The binder covers a mostly helical surface of a bacterial nucleotidyltransferase, where exposed aromatic and aliphatic side chains lie among charged ones. All structures and outcomes here are computed, so every statement about binding is a prediction and not a measurement.

Target sequence: MRDTKERLQDMLEAIAAIERYSNRDRSTFEQDELLQVWFLYHLQIIGEAARALPKEVRALAPDIPWPKIIGMRNVLVHGYFAVDKDIVWEAVTRDIPTLKFALEGLLKKLEQLGYGG

Starting minibinder: GIEEEMEELREKIYRLPDLQVKAFKLGDEDDEEELEKLFEEVDEETGDDDGDDGDEDFDERYWKALMKVVRKMRENNEEYFALREELEEERRRQ

The two are predicted to dock like this:
Amino acid sequence: MRDTKERLQDMLEAIAAIERYSNRDRSTFEQDELLQVWFLYHLQIIGEAARALPKEVRALAPDIPWPKIIGMRNVLVHGYFAVDKDIVWEAVTRDIPTLKFALEGLLKKLEQLGYGG
Amino acid sequence: GIEEEMEELREKIYRLPDLQVKAFKLGDEDDEEELEKLFEEVDEETGDDDGDDGDEDFDERYWKALMKVVRKMRENNEEYFALREELEEERRRQ
């Protein structure tokens, strides 16, 4: 058994961590190695949590691009400098805000259906 | 000073991602013997001793270990970012 509600909450907590520092500009992001690690680390957790969700749960939110979100888990770095900064930046600035609202909706839908108990 | 504290935290921050990568690999392989070693290594590296219930299955222990690493990484990075903000404020006052 995996707690579906807990995995969604893990994703939302990682999104909140990303959003704490997502108001920086692109130049700051490119020059701040630890900010890059911060975003990458949390994007990977989001991907792993999404991967742990049952397929029938993911089907309840078909507008979420699950293969893309799960694929963020595979953006692994050994040494912190092998990652494509454009991919990380686009995920943080474009994908994350949309995902946040969709996940909040999915969590509410699961609570109405009695999931995660 | 502040700059020295930040450098010490930076070094700690770079050590934890190796544990996350290792956890992902061992989770993919379902290697229970190596996962047991990972759980011990995570407890040592994070200092997060929440006790082993013995009744938890390996998937639950895997997620707990992963979250211990995540929480420690968040703590170290948040402390670093806070110190950097403080340093920037100090420089603006000068």
């Amino acid at each position: 058994m995996r707690d579906t509600k807990e995995r969604l909450q893990d994703m939302l907590e990682a999104i909140a961590a990303i959003e704490r520092y997502s108001n920086r500009d692109r130049s700051t992001f490119e020059q701040d190695e630890l900010l890059q690690v911060w975003f990458l680390y949390h994007l990977q957790i989001i991907g792993e949590a999404a991967r742990a969700l049952p397929k029938e749960v993911r089907a309840l939110a078909p507008d979420i691009p699950w293969p893309k979100i799960i694929g963020m888990r595979n953006v692994l770095v050994h040494g912190y400098f092998a990652v494509d900064k454009d991919i990380v930046w686009e995920a943080v600035t474009r994908d994350i805000p949309t995902l946040k609202f969709a996940l909040e909706g999915l969590l509410k839908k699961l609570e109405q259906l009695g999931y995660g108990g | 000073g502040i700059e020295e504290e930040m450098e010490e935290l930076r070094e700690k921050i770079y050590r934890l991602p190796d544990l996350q990568v290792k956890a992902f690999k061992l989770g993919d392989e379902d290697d229970e013997e190596e996962l047991e070693k990972l759980f011990e290594e995570v407890d040592e590296e994070t200092g997060d001793d929440d006790g082993d219930d013995g009744d938890e299955d390996f998937d639950e222990r895997y997620w707990k270990a992963l979250m211990k690493v995540v929480r420690k990484m968040r703590e170290n990075n948040e402390e670093y970012f806070a110190l950097r903000e403080e340093l920037e404020e100090e420089r603006r006052r000068q």

The 94-residue binder meets this surface with helices 1 and 3. Each trial edits the current lead, the best design so far, beginning with this one.

## Trial 1

With binder edits Q20->F and L66->Y, predicted affinity falls sharply. Binder Q20 hydrogen-bonds to target Y41 and Q44, while binder L66 grazes target E48. The variant cannot be placed reliably. Lost hydrogen bonds or crowding by the new rings could be responsible.

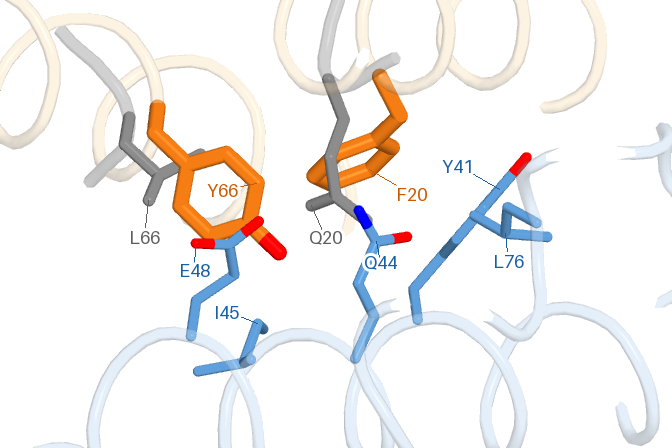
Q20->F and L66->Y near target Y41, Q44 and E48, with old side chains gray, new ones orange and target residues blue. Only one of the repeated predictions is pictured each time, with dashes for its possible hydrogen bonds; the text goes by what most predictions agree on, which may be fewer bonds.

## Trial 2

M67->K and N77->H make the design more likely to bind, by the model. Binder position 67 trades nonpolar contact with target I45 for salt bridges to target E6 and D10, despite the target's positive R7 nearby. Binder H77 keeps the asparagine's contact with target W38, and also rests against target L34 and hydrogen-bonds to its backbone. Either edit could help, and both enter the current lead.

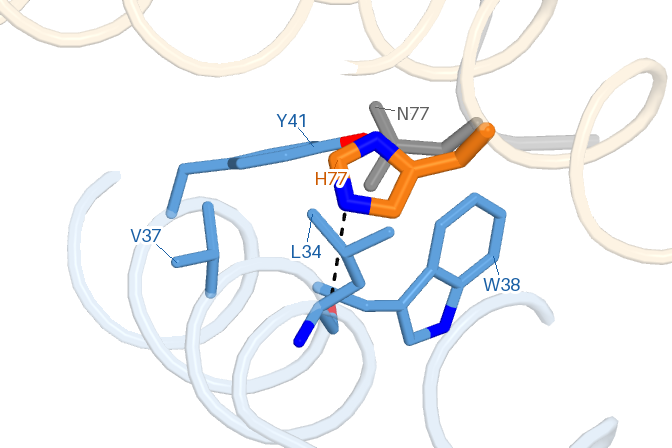
N77->H beside target L34, V37, W38 and Y41.

## Trial 3

K67->Y and R74->K bring a large fall in predicted affinity. Tyrosine lacks the charge that pairs binder K67 with target E6 and D10. Binder R74 lies against target W38 and H42, hydrogen-bonding to the latter; lysine keeps its charge but lacks its flat guanidinium group. With no dependable complex to inspect, either loss may matter.

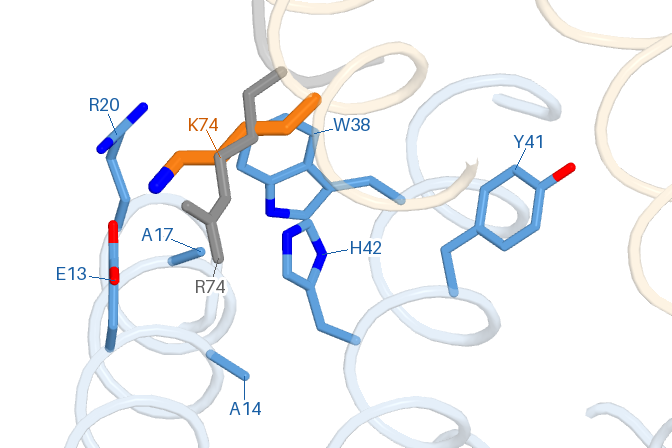
R74->K among target E13, W38, Y41 and H42.

## Trial 4

After D28->Y and R74->S, binding is far less likely, by the model. Tyrosine cannot reproduce binder D28's salt bridges to target R51 and R73, and serine is probably too short to reach target W38 and H42. Both explanations are inferences, since the variant's placement is uncertain.

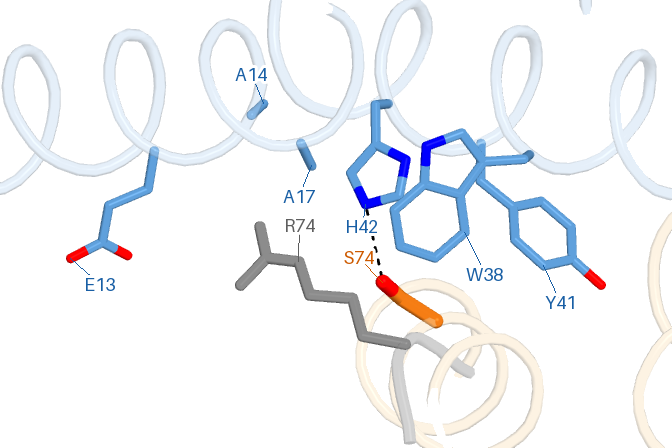
R74->S facing target E13, W38 and H42.

## Trial 5

I13->M and D57->T leave predicted affinity about level. Methionine touches target L34 as isoleucine does. In a binder loop, threonine gives up a salt bridge to target R2, suggesting that this pairing contributes little. Neither edit is kept.

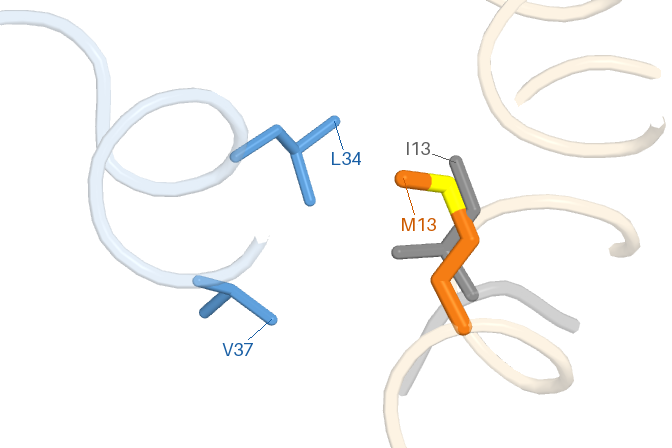
I13->M next to target L34 and V37.

## Trial 6

Under D28->F and M73->A, predicted affinity drops steeply. Phenylalanine loses the salt bridges to target R51 and R73 and only brushes the latter. Alanine still touches target Y41, but binder F24 loses contact with target Q44 and E48. The missing charge is a plausible cause, though the smaller side chain at binder position 73 may contribute.

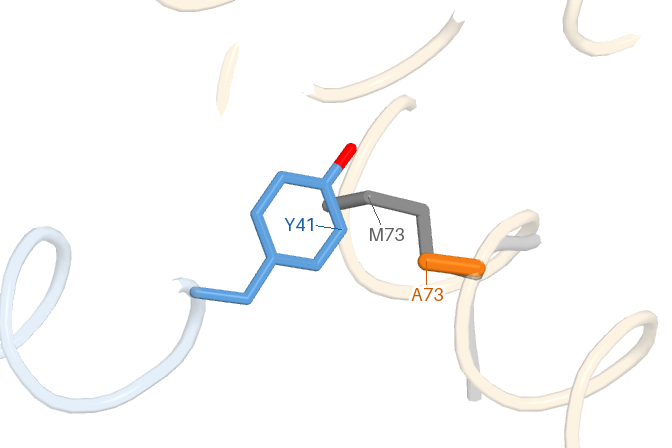
M73->A against target Y41.

## Trial 7

V21->L with D28->V is much less likely to bind, by the model. Leucine gains contact with target V77, but the new valine makes no lasting contact in place of the salt bridges. Binder R10 also loses its pairing with target E33. Every replacement of binder D28 so far accompanies a large fall, suggesting that the target's arginine pair favors an acid, although none is tested alone.

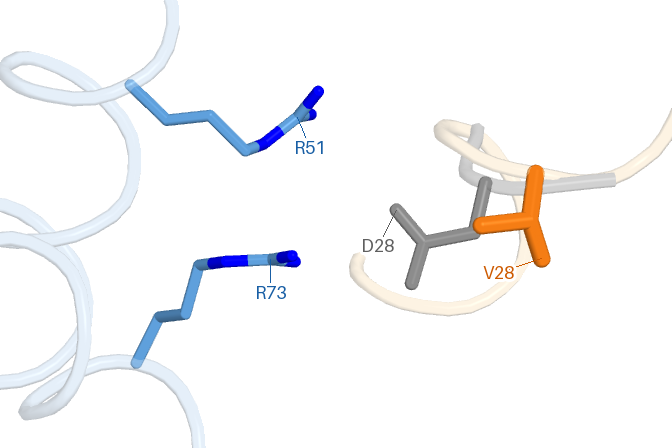
D28->V opposite target R51 and R73.

## Trial 8

R74->Y and F81->L lower predicted affinity greatly. In the current lead, binder R74 engages target W38 and H42, and binder F81 sits against target Y21 and L34. The model finds no convincing arrangement for the variant. Tyrosine may fit poorly where flexible arginine lies, and leucine offers less surface than phenylalanine.

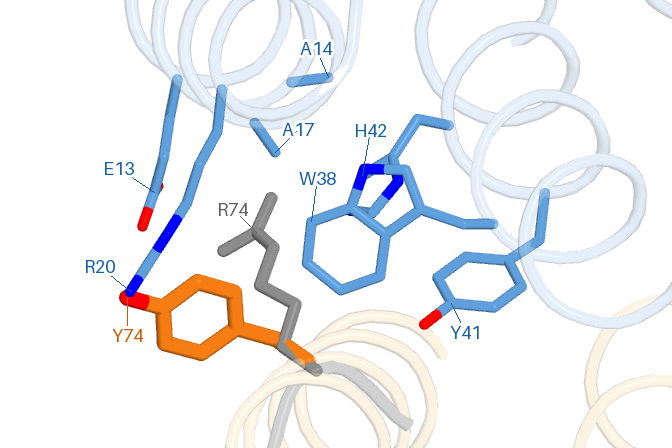
R74->Y laid onto the earlier design's pose, near target E13, W38 and H42.

## Trial 9

With L66->F and K67->A, the model makes binding much less likely. Alanine cannot form the lysine's salt bridges to target E6 and D10, and phenylalanine adds bulk where leucine just reaches target E48. No trustworthy complex emerges to distinguish lost charge from crowding.

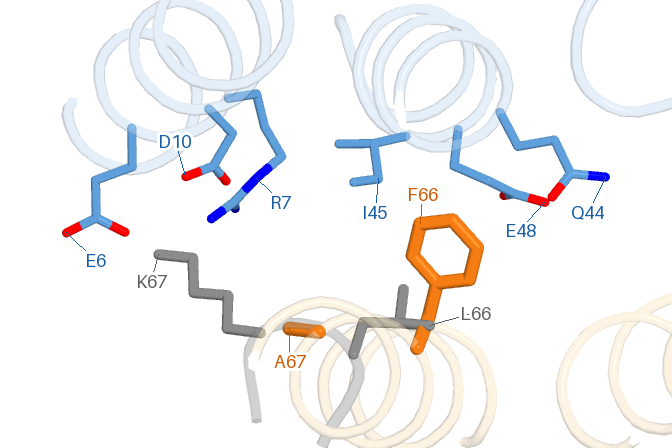
L66->F and K67->A near target E6, D10, I45 and E48.

## Trial 10

F24->Y and M73->K send predicted affinity far down. Binder F24 nestles against target Q44, E48 and R73, where an added hydroxyl may lack room. Lysine puts a charge where methionine meets the ring of target Y41. The variant's binding geometry is unresolved, so both ideas are tentative.

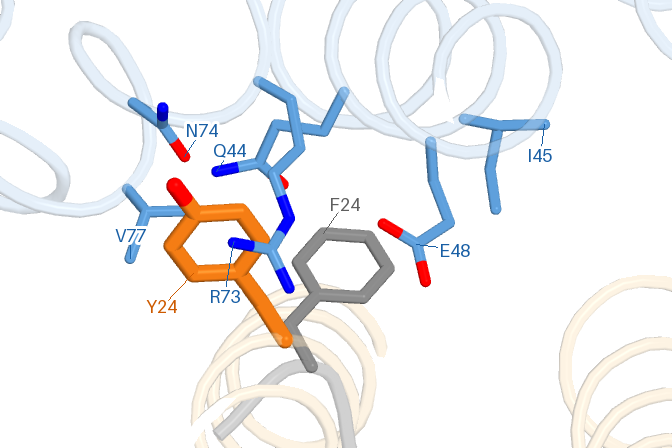
F24->Y overlaid on the earlier design's pose, beside target Q44, E48 and R73.

## Trial 11

Combining W63->L and M73->F causes a steep fall in predicted affinity. Binder W63 spans target R7, E48 and A49, a breadth leucine probably cannot cover. Rigid phenylalanine may also adapt to target Y41 less easily than methionine. The new contacts cannot be assigned reliably.

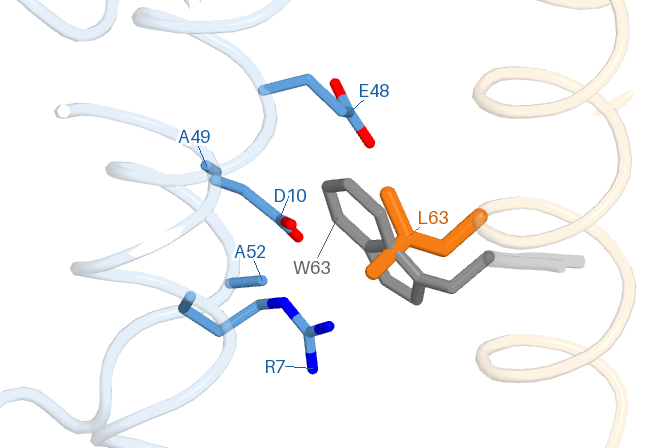
W63->L among target R7, D10, E48 and A49.

## Trial 12

With P17->L and M73->L, predicted affinity rises sharply. Proline only skims target V37, whereas binder L17 settles against target V37 and Y41. Binder L73 retains contact with that same tyrosine. Better nonpolar coverage of the ring, and perhaps a steadier helix 1 without proline, could explain the gain, despite some contacts lost elsewhere. Both edits join the current lead, their separate contributions unknown.

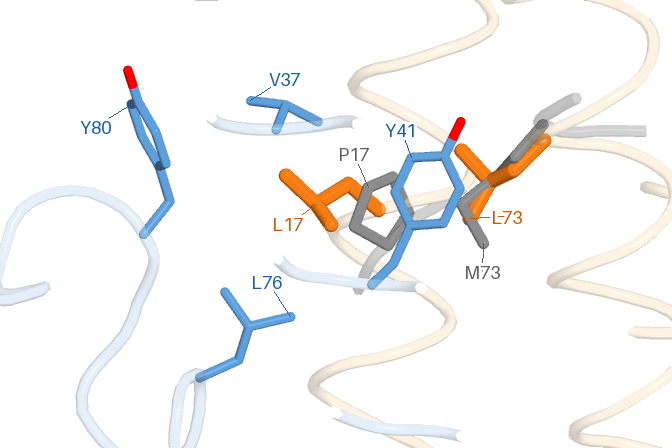
P17->L and M73->L around target V37 and Y41.

## Trial 13

Y14->W and W63->V leave the design less likely to bind, by the model. Binder W14 reaches target Y80 and F81 but loses the tyrosine's hydrogen bond to target E33. Binder V63 merely grazes target R7, giving up the tryptophan's contacts with target D10, I45, E48 and A49. The added aromatic contacts apparently do not compensate.

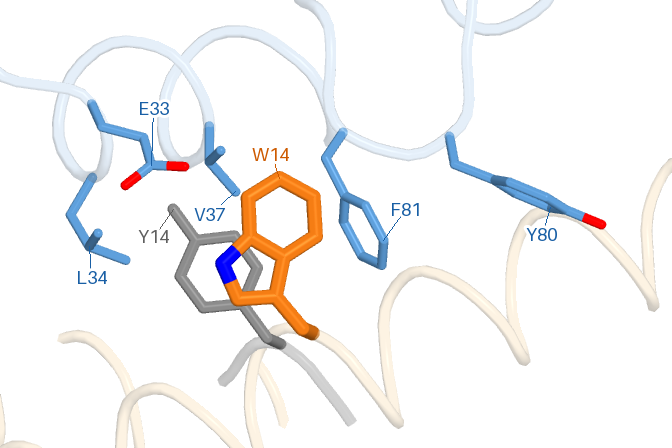
Y14->W near target E33, V37, Y80 and F81.

## Trial 14

For F24->P and L73->P, predicted affinity plunges. The edits remove a ring touching target Q44, E48, R73, N74 and V77, and a leucine touching target Y41. Proline also lacks the backbone hydrogen that holds a helix together, which may help explain why the model cannot position this variant with confidence.

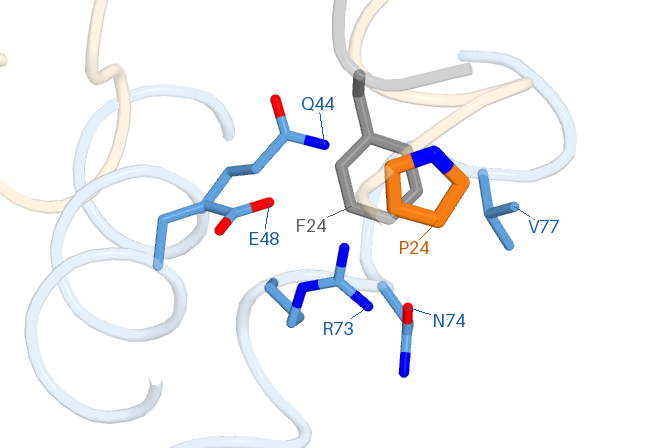
F24->P superimposed on the earlier design's pose, near target Q44, E48, R73 and V77.

## Trial 15

Y62->E and Y80->P make binding far less likely, by the model. Binder Y62 lightly touches target E48, so glutamate there could be repelled. Binder Y80 leans on target L34, and proline could both remove that contact and distort helix 3. No reliable structure settles the matter.

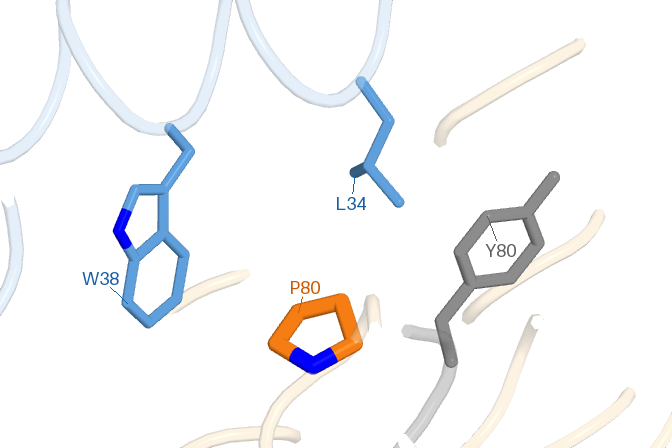
Y80->P beside target L34 and W38.

## Trial 16

Following V21->F and H77->M, predicted affinity falls a long way. Methionine preserves contact with target L34, V37 and W38 but loses the histidine's hydrogen bonds to target Y41 and the L34 backbone. Phenylalanine exchanges the valine's contact with target L76 for a glancing one with target V77. The lost hydrogen bonds may matter even on this largely nonpolar patch.

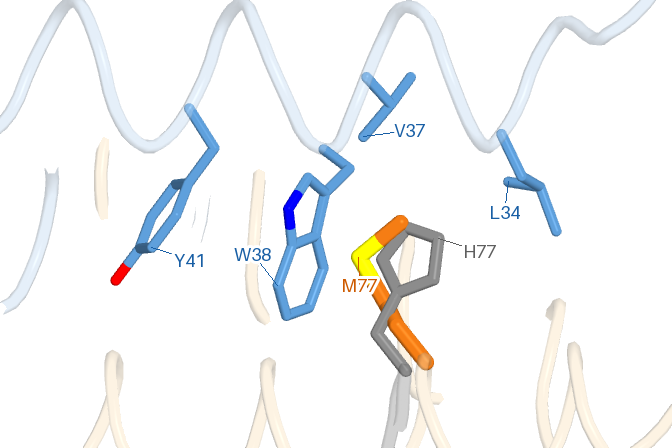
H77->M among target L34, V37, W38 and Y41.

## Trial 17

V21->Q and D50->E raise predicted affinity. Binder Q21 replaces nonpolar contact with target L76 by a hydrogen bond to target Q44. Binder position 50, in a loop, has no persistent target contact before or after. The contacts thus suggest a role only for glutamine, but the trial does not isolate it. Both edits are kept.

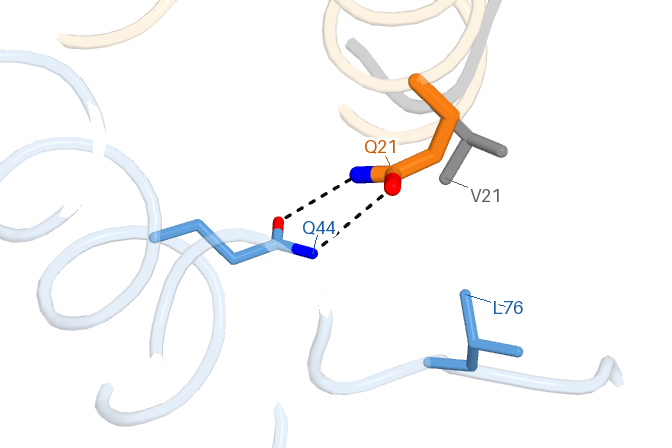
V21->Q near target Q44 and L76.

## What this target wants

The best design comes from trial 17 and carries P17->L, V21->Q, D50->E, M67->K, M73->L and N77->H. Its predicted affinity is far above the starting design's, and its interface is modelled with confidence.

Final sequence: GIEEEMEELREKIYRLLDLQQKAFKLGDEDDEEELEKLFEEVDEETGDDEGDDGDEDFDERYWKALKKVVRKLRENHEEYFALREELEEERRRQ

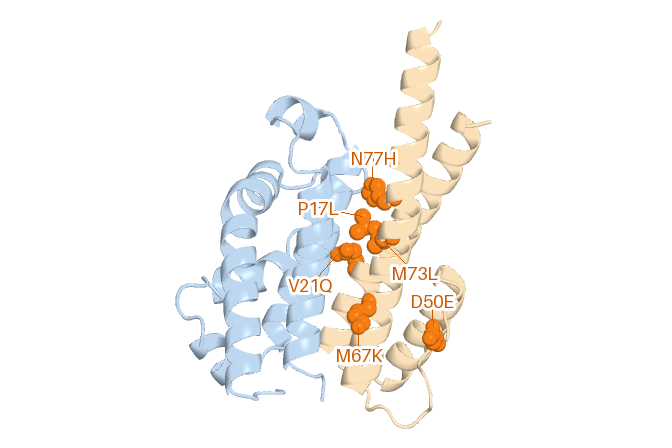
The final complex, with the target pale blue, the binder pale orange and side chains that differ from the start as orange spheres.

Because every edit comes paired with another, preferences at single positions remain inferences. The predictions favor leucines at binder positions 17 and 73 against target Y41, along with broad aromatic side chains: binder F24 by target Q44 and E48, binder W63 across target I45 and A49, and binder F81 by target Y21 and L34.

They also favor matched polar partners. Binder Q20 and Q21 hydrogen-bond to target Q44, and binder H77 to target Y41 and the L34 backbone. Acidic binder D28 meets target R51 and R73, basic binder K67 meets target E6 and D10, and binder R74 pairs with target E13 while lying against target W38 and H42.

The predictions argue against removing those charges, replacing binder R74 even with lysine, shrinking binder W63, trading hydrogen bonds for nonpolar bulk, placing aromatic rings at binder position 66, or introducing proline into the contacting helices.